# Tuning a minibinder against a nucleoside 2-deoxyribosyltransferase-like protein

The target is a nucleoside 2-deoxyribosyltransferase-like protein from Bacteroidota. The site spans its last strand and last helix, along with nearby loops and the N-terminus.

Target sequence: MKTKIYLAGGFKGGWHDIVIEKLGSDFICFNPQKHDLNDVEKYTSWDLYHVEKCDILFGYMSRDNPSGYGLALEIGYAKAMNKLIILVDERSEHDEVFKRYFSICQESANVAFDTLDEAIGYVKSFVI

Starting minibinder, 80 residues: RLSRADRAFLLERLAANILERSRRYFADPELARRIRLPPGGIGGDPDASPDERMERNVRQFFENFLRREDVDESLLRRYR

Predicted structure:
């Protein structure tokens, strides 16, 4: 049995594949980018189901992604279900408006990092 | 299905291992300065130290992990 990680965040930049490769086969990653679901009802159901089934929500607020509304919803859902929330926030340091409005996501996380590599290193502590 | 005693045993043994790995990871002073460990919202202790917050986070992970349907007596055989 392996730790299950939901990879929450925007689809730009190929970061899901990078994280999956760096974590390797010791983890099971739920990657919403892989399902190619275009129907809002279907991808909402898939995404929230896998947030429910994960052990860790791994959230990424990249500098280049256009919004954070879906991620904020998923963080709130994970919080209500008492999931471990690891957040990488690369955007707040460079966007004061985003920082102000999304600080609730930062405060909802169990731990927050400045880079993907730092967060990946921490996740590796959770090998079963 | 795990008994209460078996859950307590696994929580103690597995959580200690993960906490030790986490503490080693955060032993890097450059990283320790940059990380943020929020108190955890409702029920969080705003006066908890960083180390206490790390321990809480590991225990929170394990309390959920041990409730999974695929976590059973076979895990005991690995860690006894």

The binder's first helix lies against the target's last helix, a binder loop follows the target strand V111 to F113, and the binder's third helix reaches target I56, N82 and L84. Each trial adds one or more mutations to the running best. All structures and outcomes are computed rather than measured, with each effect judged by comparing predicted interfaces.

## 1. I35V

Does I35V improve recognition of the target? Yes, predicted recognition improves, and the mutation joins the running best. This binder loop residue rests on target F113 both before and after. Valine keeps the branched, nonpolar character of isoleucine with one carbon fewer. It may fit more comfortably beside the ring, though the unchanged contact does not settle the reason.

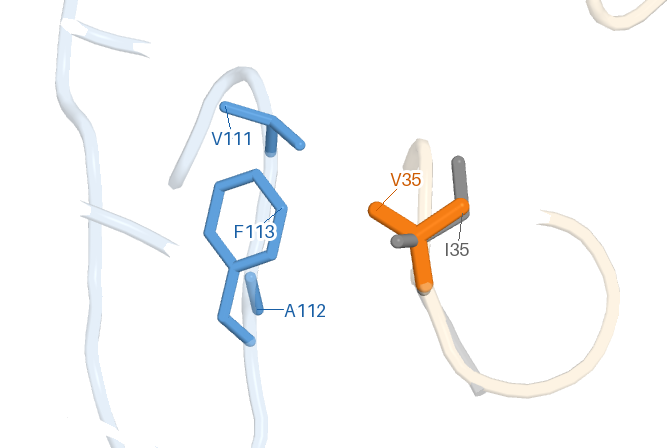
I35V beside target V111, A112 and F113, with the old side chain in gray, the new one in orange and target residues in blue. In every panel, a dashed line is a polar contact in that particular model; the text goes by what most predictions agree on, which may be fewer bonds.

## 2. I18V

If I18V goes into the binder, is the complex more or less stable? It is predicted to be more stable, and V18 is carried forward. In the first helix, either side chain sits against target S125 and F126, while elsewhere binder F61 loses touch with target I128. Trimming a carbon helps again, but the contacts do not explain why.

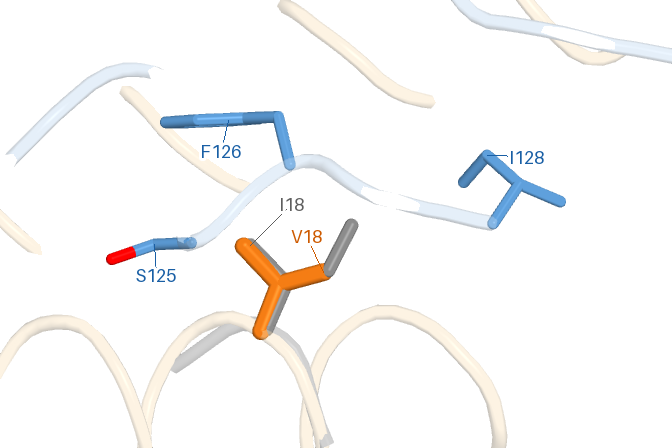
I18V with target S125, F126 and I128.

## 3. N57D

Does N57D make the binder less effective? No, it is predicted to bind about equally well, and the running best keeps N57. In the third helix, aspartate still lies against target L84 and N110 and hydrogen-bonds to N110. Lacking the amide's donor group, it gives up the bond to that residue's backbone. Binder Q60 also loses hydrogen bonds and binder P38 leaves target A109, at little apparent cost.

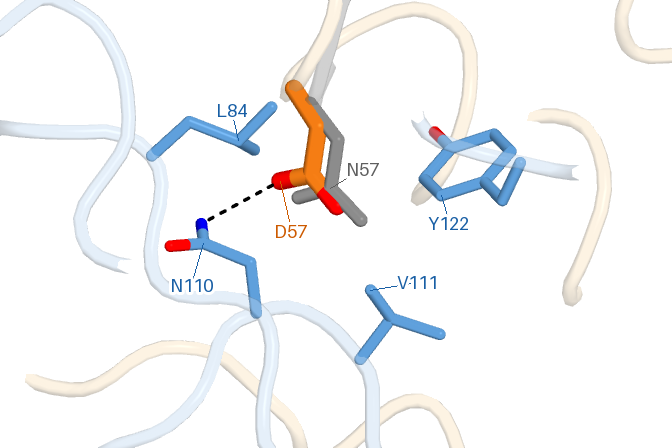
N57D with target L84, N110, V111 and Y122.

## 4. V18I/V58I/N64D

Would V18I/V58I/N64D hurt how the binder sticks? Yes, it is predicted to hurt, and the set is dropped. Both isoleucines meet target F126, as the valines do. In the third helix, D64 loses the asparagine's hydrogen bond to the backbone of target N82 and only grazes that loop. V18I undoes an earlier gain and plausibly contributes, but the three effects cannot be separated here.

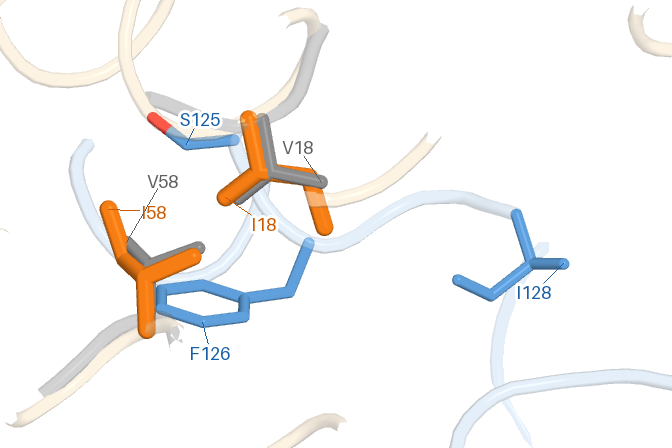
V18I and V58I with target S125, F126 and I128.

## 5. P38Q/G41Y/S74I

What does P38Q/G41Y/S74I do to binding strength? Predicted strength falls sharply, so the running best stands. In the loop, Q38 keeps proline's contacts with target E107 and A109 and adds hydrogen bonds to the backbone of target Q106 and N110. Y41, like glycine, only brushes target K79, while I74 in the fourth helix settles onto target M1.

Meanwhile, binder D70 loses its salt bridge to target K4, and binder V18 leaves target S125. These changes do not clearly account for so large a drop, and they show that new contacts need not mean a better design.

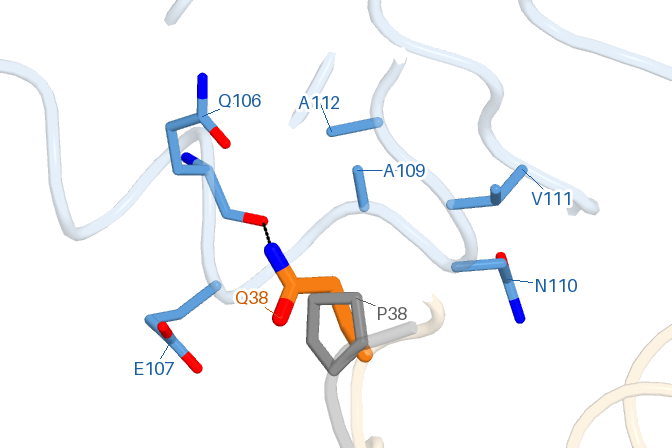
P38Q with target Q106, E107, A109, N110, V111 and A112.

## 6. R36L/Q60N/R68W

What is the verdict on R36L/Q60N/R68W? It is unfavorable, with far weaker predicted binding, and none of the three is kept. L36 preserves the loop's backbone bond to target A112 but cannot replace arginine's salt bridge to target D114. W68 makes no lasting contact, whereas R68 pairs with target D55 and bonds to the backbone of target K2. In the third helix, the shorter N60 still bonds to target N82 but no longer to K83.

The binder also shifts on the target. Removing two positive partners of acidic residues is a likely cause, though neither is tested alone.

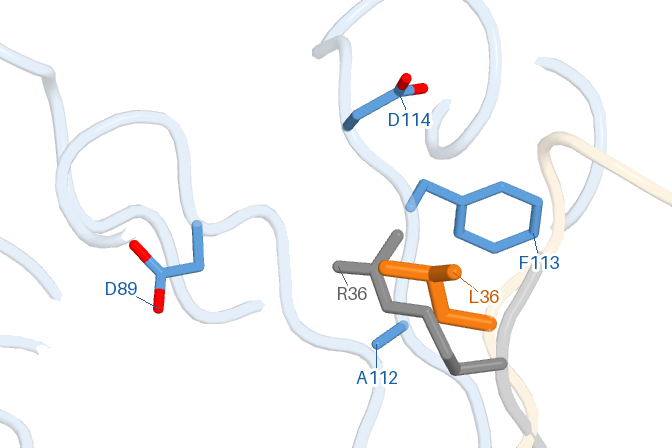
R36L with target D89, A112, F113 and D114.

## 7. L37F/P38K/F61H

Does L37F/P38K/F61H give better recognition of the target? Yes, modelled recognition improves, and all three enter the running best. F37 covers target V111, as leucine does. K38 adds a salt bridge to target E107 and a backbone-to-backbone hydrogen bond with target N110, which suits a residue with the positive charge and backbone NH that proline lacks.

In the third helix, the smaller, more polar H61 stays against target D55, I56 and F126 but lets go of T3 and L84. Binder S22 also gains contacts with target Y122 and S125. The credit belongs to the combination.

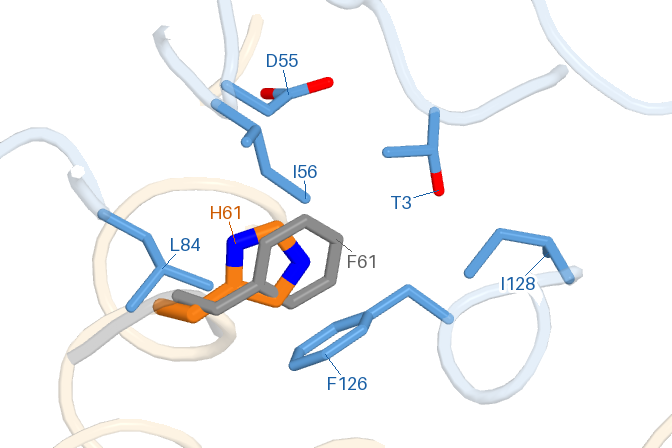
F61H with target T3, D55, I56, L84, F126 and I128.

## 8. L10I/R21Y/V35I

With L10I/R21Y/V35I, would the complex be more or less stable? It is predicted to be much less stable, and the set is discarded. Binder position 10 has no lasting target contact either way. Further along the first helix, R21 donates hydrogen bonds to the backbone of target S125 and V127, at the end of a helix, where positive charge is generally welcome. Tyrosine trades these for contact with target G121 and Y122, and binder S22 loses its new contacts. That trade may be costly, as may restoring isoleucine against target F113.

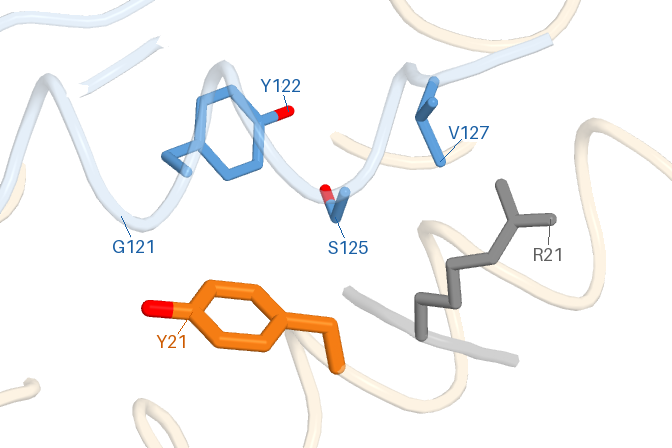
R21Y with target G121, Y122, S125 and V127.

## 9. N64Q

Does N64Q leave the binder less effective? No, its predicted binding is about the same, and N64 stays. The longer amide moves this third-helix hydrogen bond from the backbone of target N82 to that of M81. Both side chains can donate to a backbone carbonyl, which may be all this target loop needs.

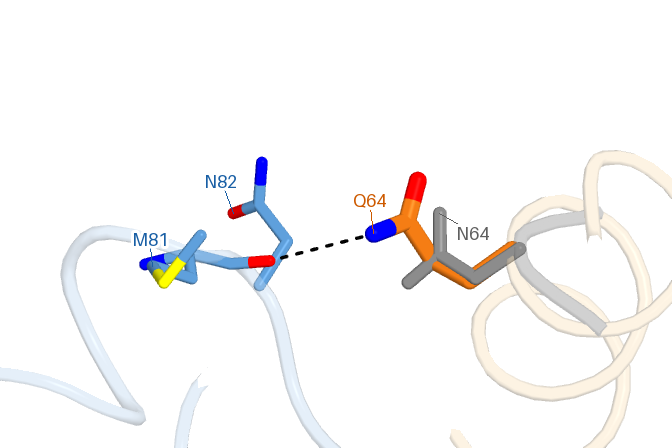
N64Q with target M81 and N82.

## 10. L31A/V35I/H61F

Would L31A/V35I/H61F loosen the binder's hold? Yes, it is predicted to do so severely, and the running best is unchanged. In the second helix, L31 leans on target F113 and E118, and alanine reaches neither. I35 still meets F113 but reverses the first trial's gain. F61 regains target T3 and L84 without rescuing the design. Poorer packing around F113 is a reasonable inference, although the share of each mutation is unknown.

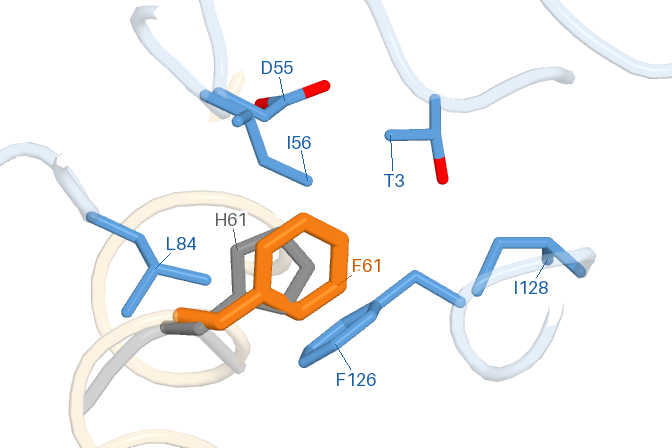
H61F with target T3, D55, I56, L84, F126 and I128.

## 11. Y79S

How does Y79S affect binding strength? Computed strength is essentially unaffected, and the mutation is not adopted. The tyrosine, in the fourth helix, only skims target I128, and serine has no lasting contact. A ring so peripheral probably contributes little to the interface.

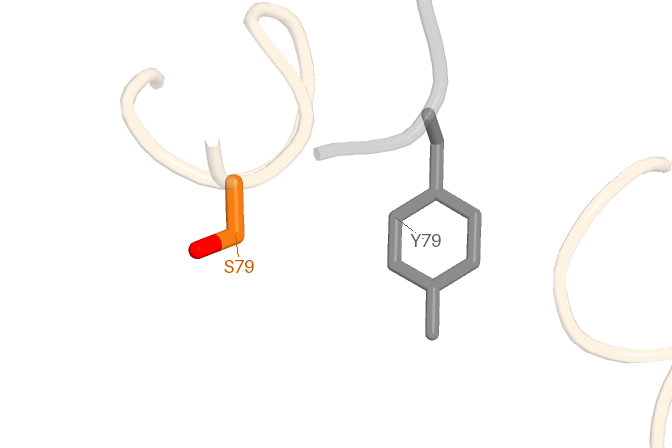
Y79S, with the old binder laid onto the new pose and no target residue near enough to draw.

## 12. V71L

What is the binding verdict on V71L? The prediction shows no real change, so V71 remains. Either loop side chain touches target M1. With leucine, binder R68 gains contact with M1 while binder L75 loses it, and binder R78 stops resting against target I128. The extra carbon seems only to reshuffle packing around the target's chain ends.

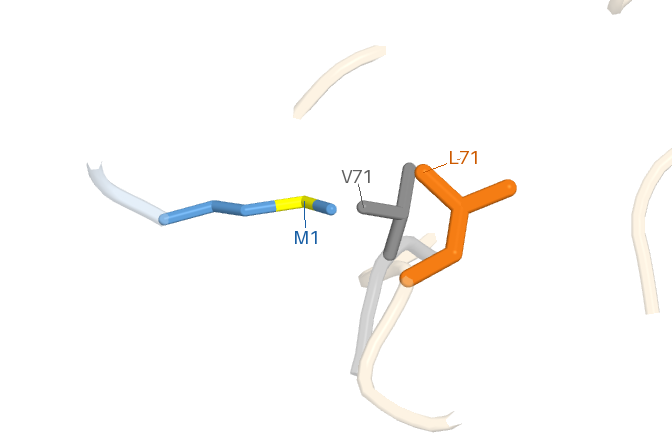
V71L with target M1.

## 13. V35F

Does V35F confer improved recognition? No, predicted recognition worsens, and valine stays. F35 still meets target F113, but binder L31 loses its contact there. Along the loop, R36 and K38 no longer nestle against target A112 and E107, respectively. The bulky ring probably crowds its neighbors, a reading consistent with valine also outperforming isoleucine.

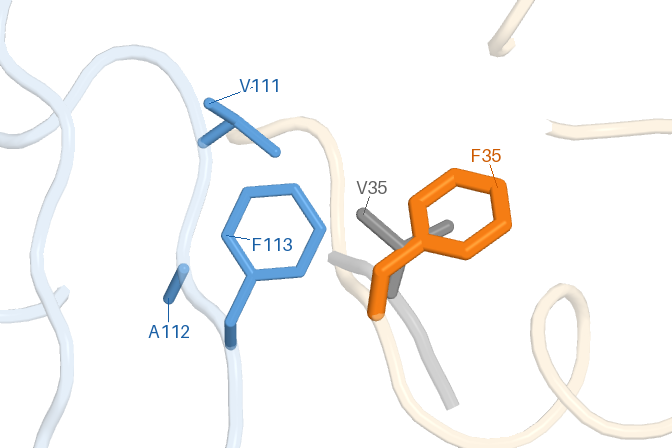
V35F with target V111, A112 and F113.

## 14. V18A

If V18A goes in, does the complex gain or lose stability? It is predicted to be about equally stable, and the running best retains V18. Alanine withdraws from target F126 and scarcely reaches S125, while binder F62 picks up contact with F126, perhaps compensating. Together with trial 2, this suggests that the position tolerates less bulk more readily than more.

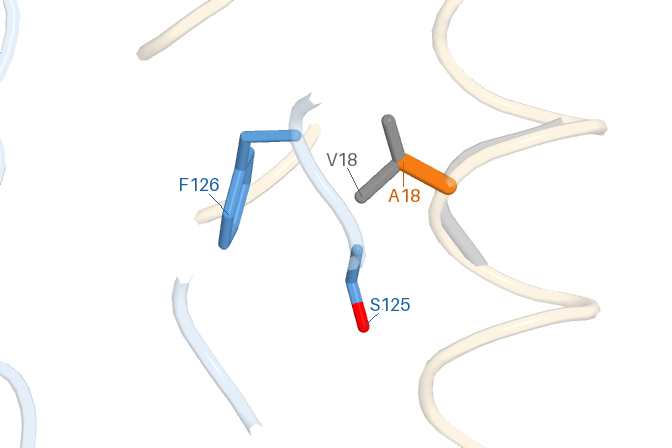
V18A with target S125 and F126.

## 15. Y25H

Does Y25H render the binder less effective? No, it is expected to bind about as well, and Y25 is retained. In the first helix, histidine keeps tyrosine's contacts with target G121 and Y122 and its hydrogen bond to the backbone of E118, adding one to the backbone of Y122. Either flat, polar ring appears able to cover the space that glycine leaves on the target helix.

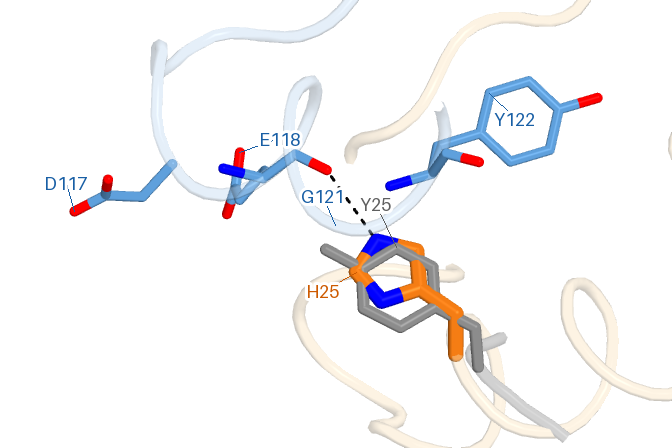
Y25H with target D117, E118, G121 and Y122.

## 16. N57D

Would N57D hurt how the present running best sticks? No, the prediction again shows no real effect, and N57 stays. Here the asparagine already lacks its bond to the backbone of target N110. Aspartate preserves the remaining hydrogen bond to N110 and the contacts with target L84 and N110, so this spot seems to accept either an amide or an acid.

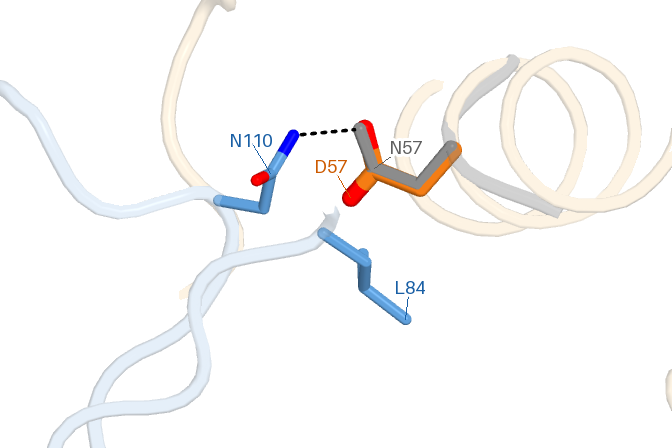
N57D with target L84 and N110.

## What the target wants from a binder

The best design overall carries I18V/I35V/L37F/P38K/F61H, from trials 1, 2 and 7. It is predicted to bind far better than the start, and its interface is modelled with confidence.

Final sequence: RLSRADRAFLLERLAANVLERSRRYFADPELARRVRFKPGGIGGDPDASPDERMERNVRQHFENFLRREDVDESLLRRYR

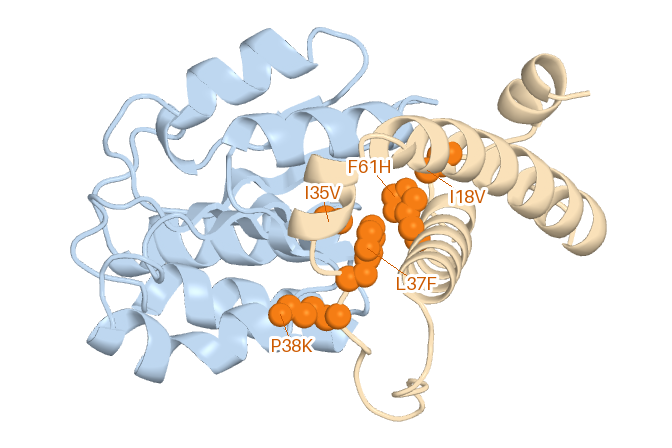
The whole final complex, with the target in pale blue, the binder in pale orange and side chains that differ from the start as orange spheres.

The predictions favor a closely fitted nonpolar surface over target F113 and F126, supplied by binder F26, L31 and V35 on the former and V18 and V58 on the latter. The clearest evidence concerns size: valine beats isoleucine and phenylalanine at binder position 35, and valine or alanine suits position 18. F37, K38 and H61 are favored as a group.

Around this center, the predictions favor positive side chains with specific partners: binder R36 with target D114, K38 with E107, R68 with D55, and R21 with the backbone at the end of the target's last helix. That evidence comes from combined mutations, so each residue's share is uncertain. Binder position 25 accepts either polar ring tried, 57 an amide or an acid, and 64 either amide, while 71 and 79 also show some latitude.

The changes to avoid, by these predictions, are added bulk at binder positions 18 and 35 and, more tentatively, shortening L31 or replacing the arginines at 21, 36 and 68 with uncharged side chains.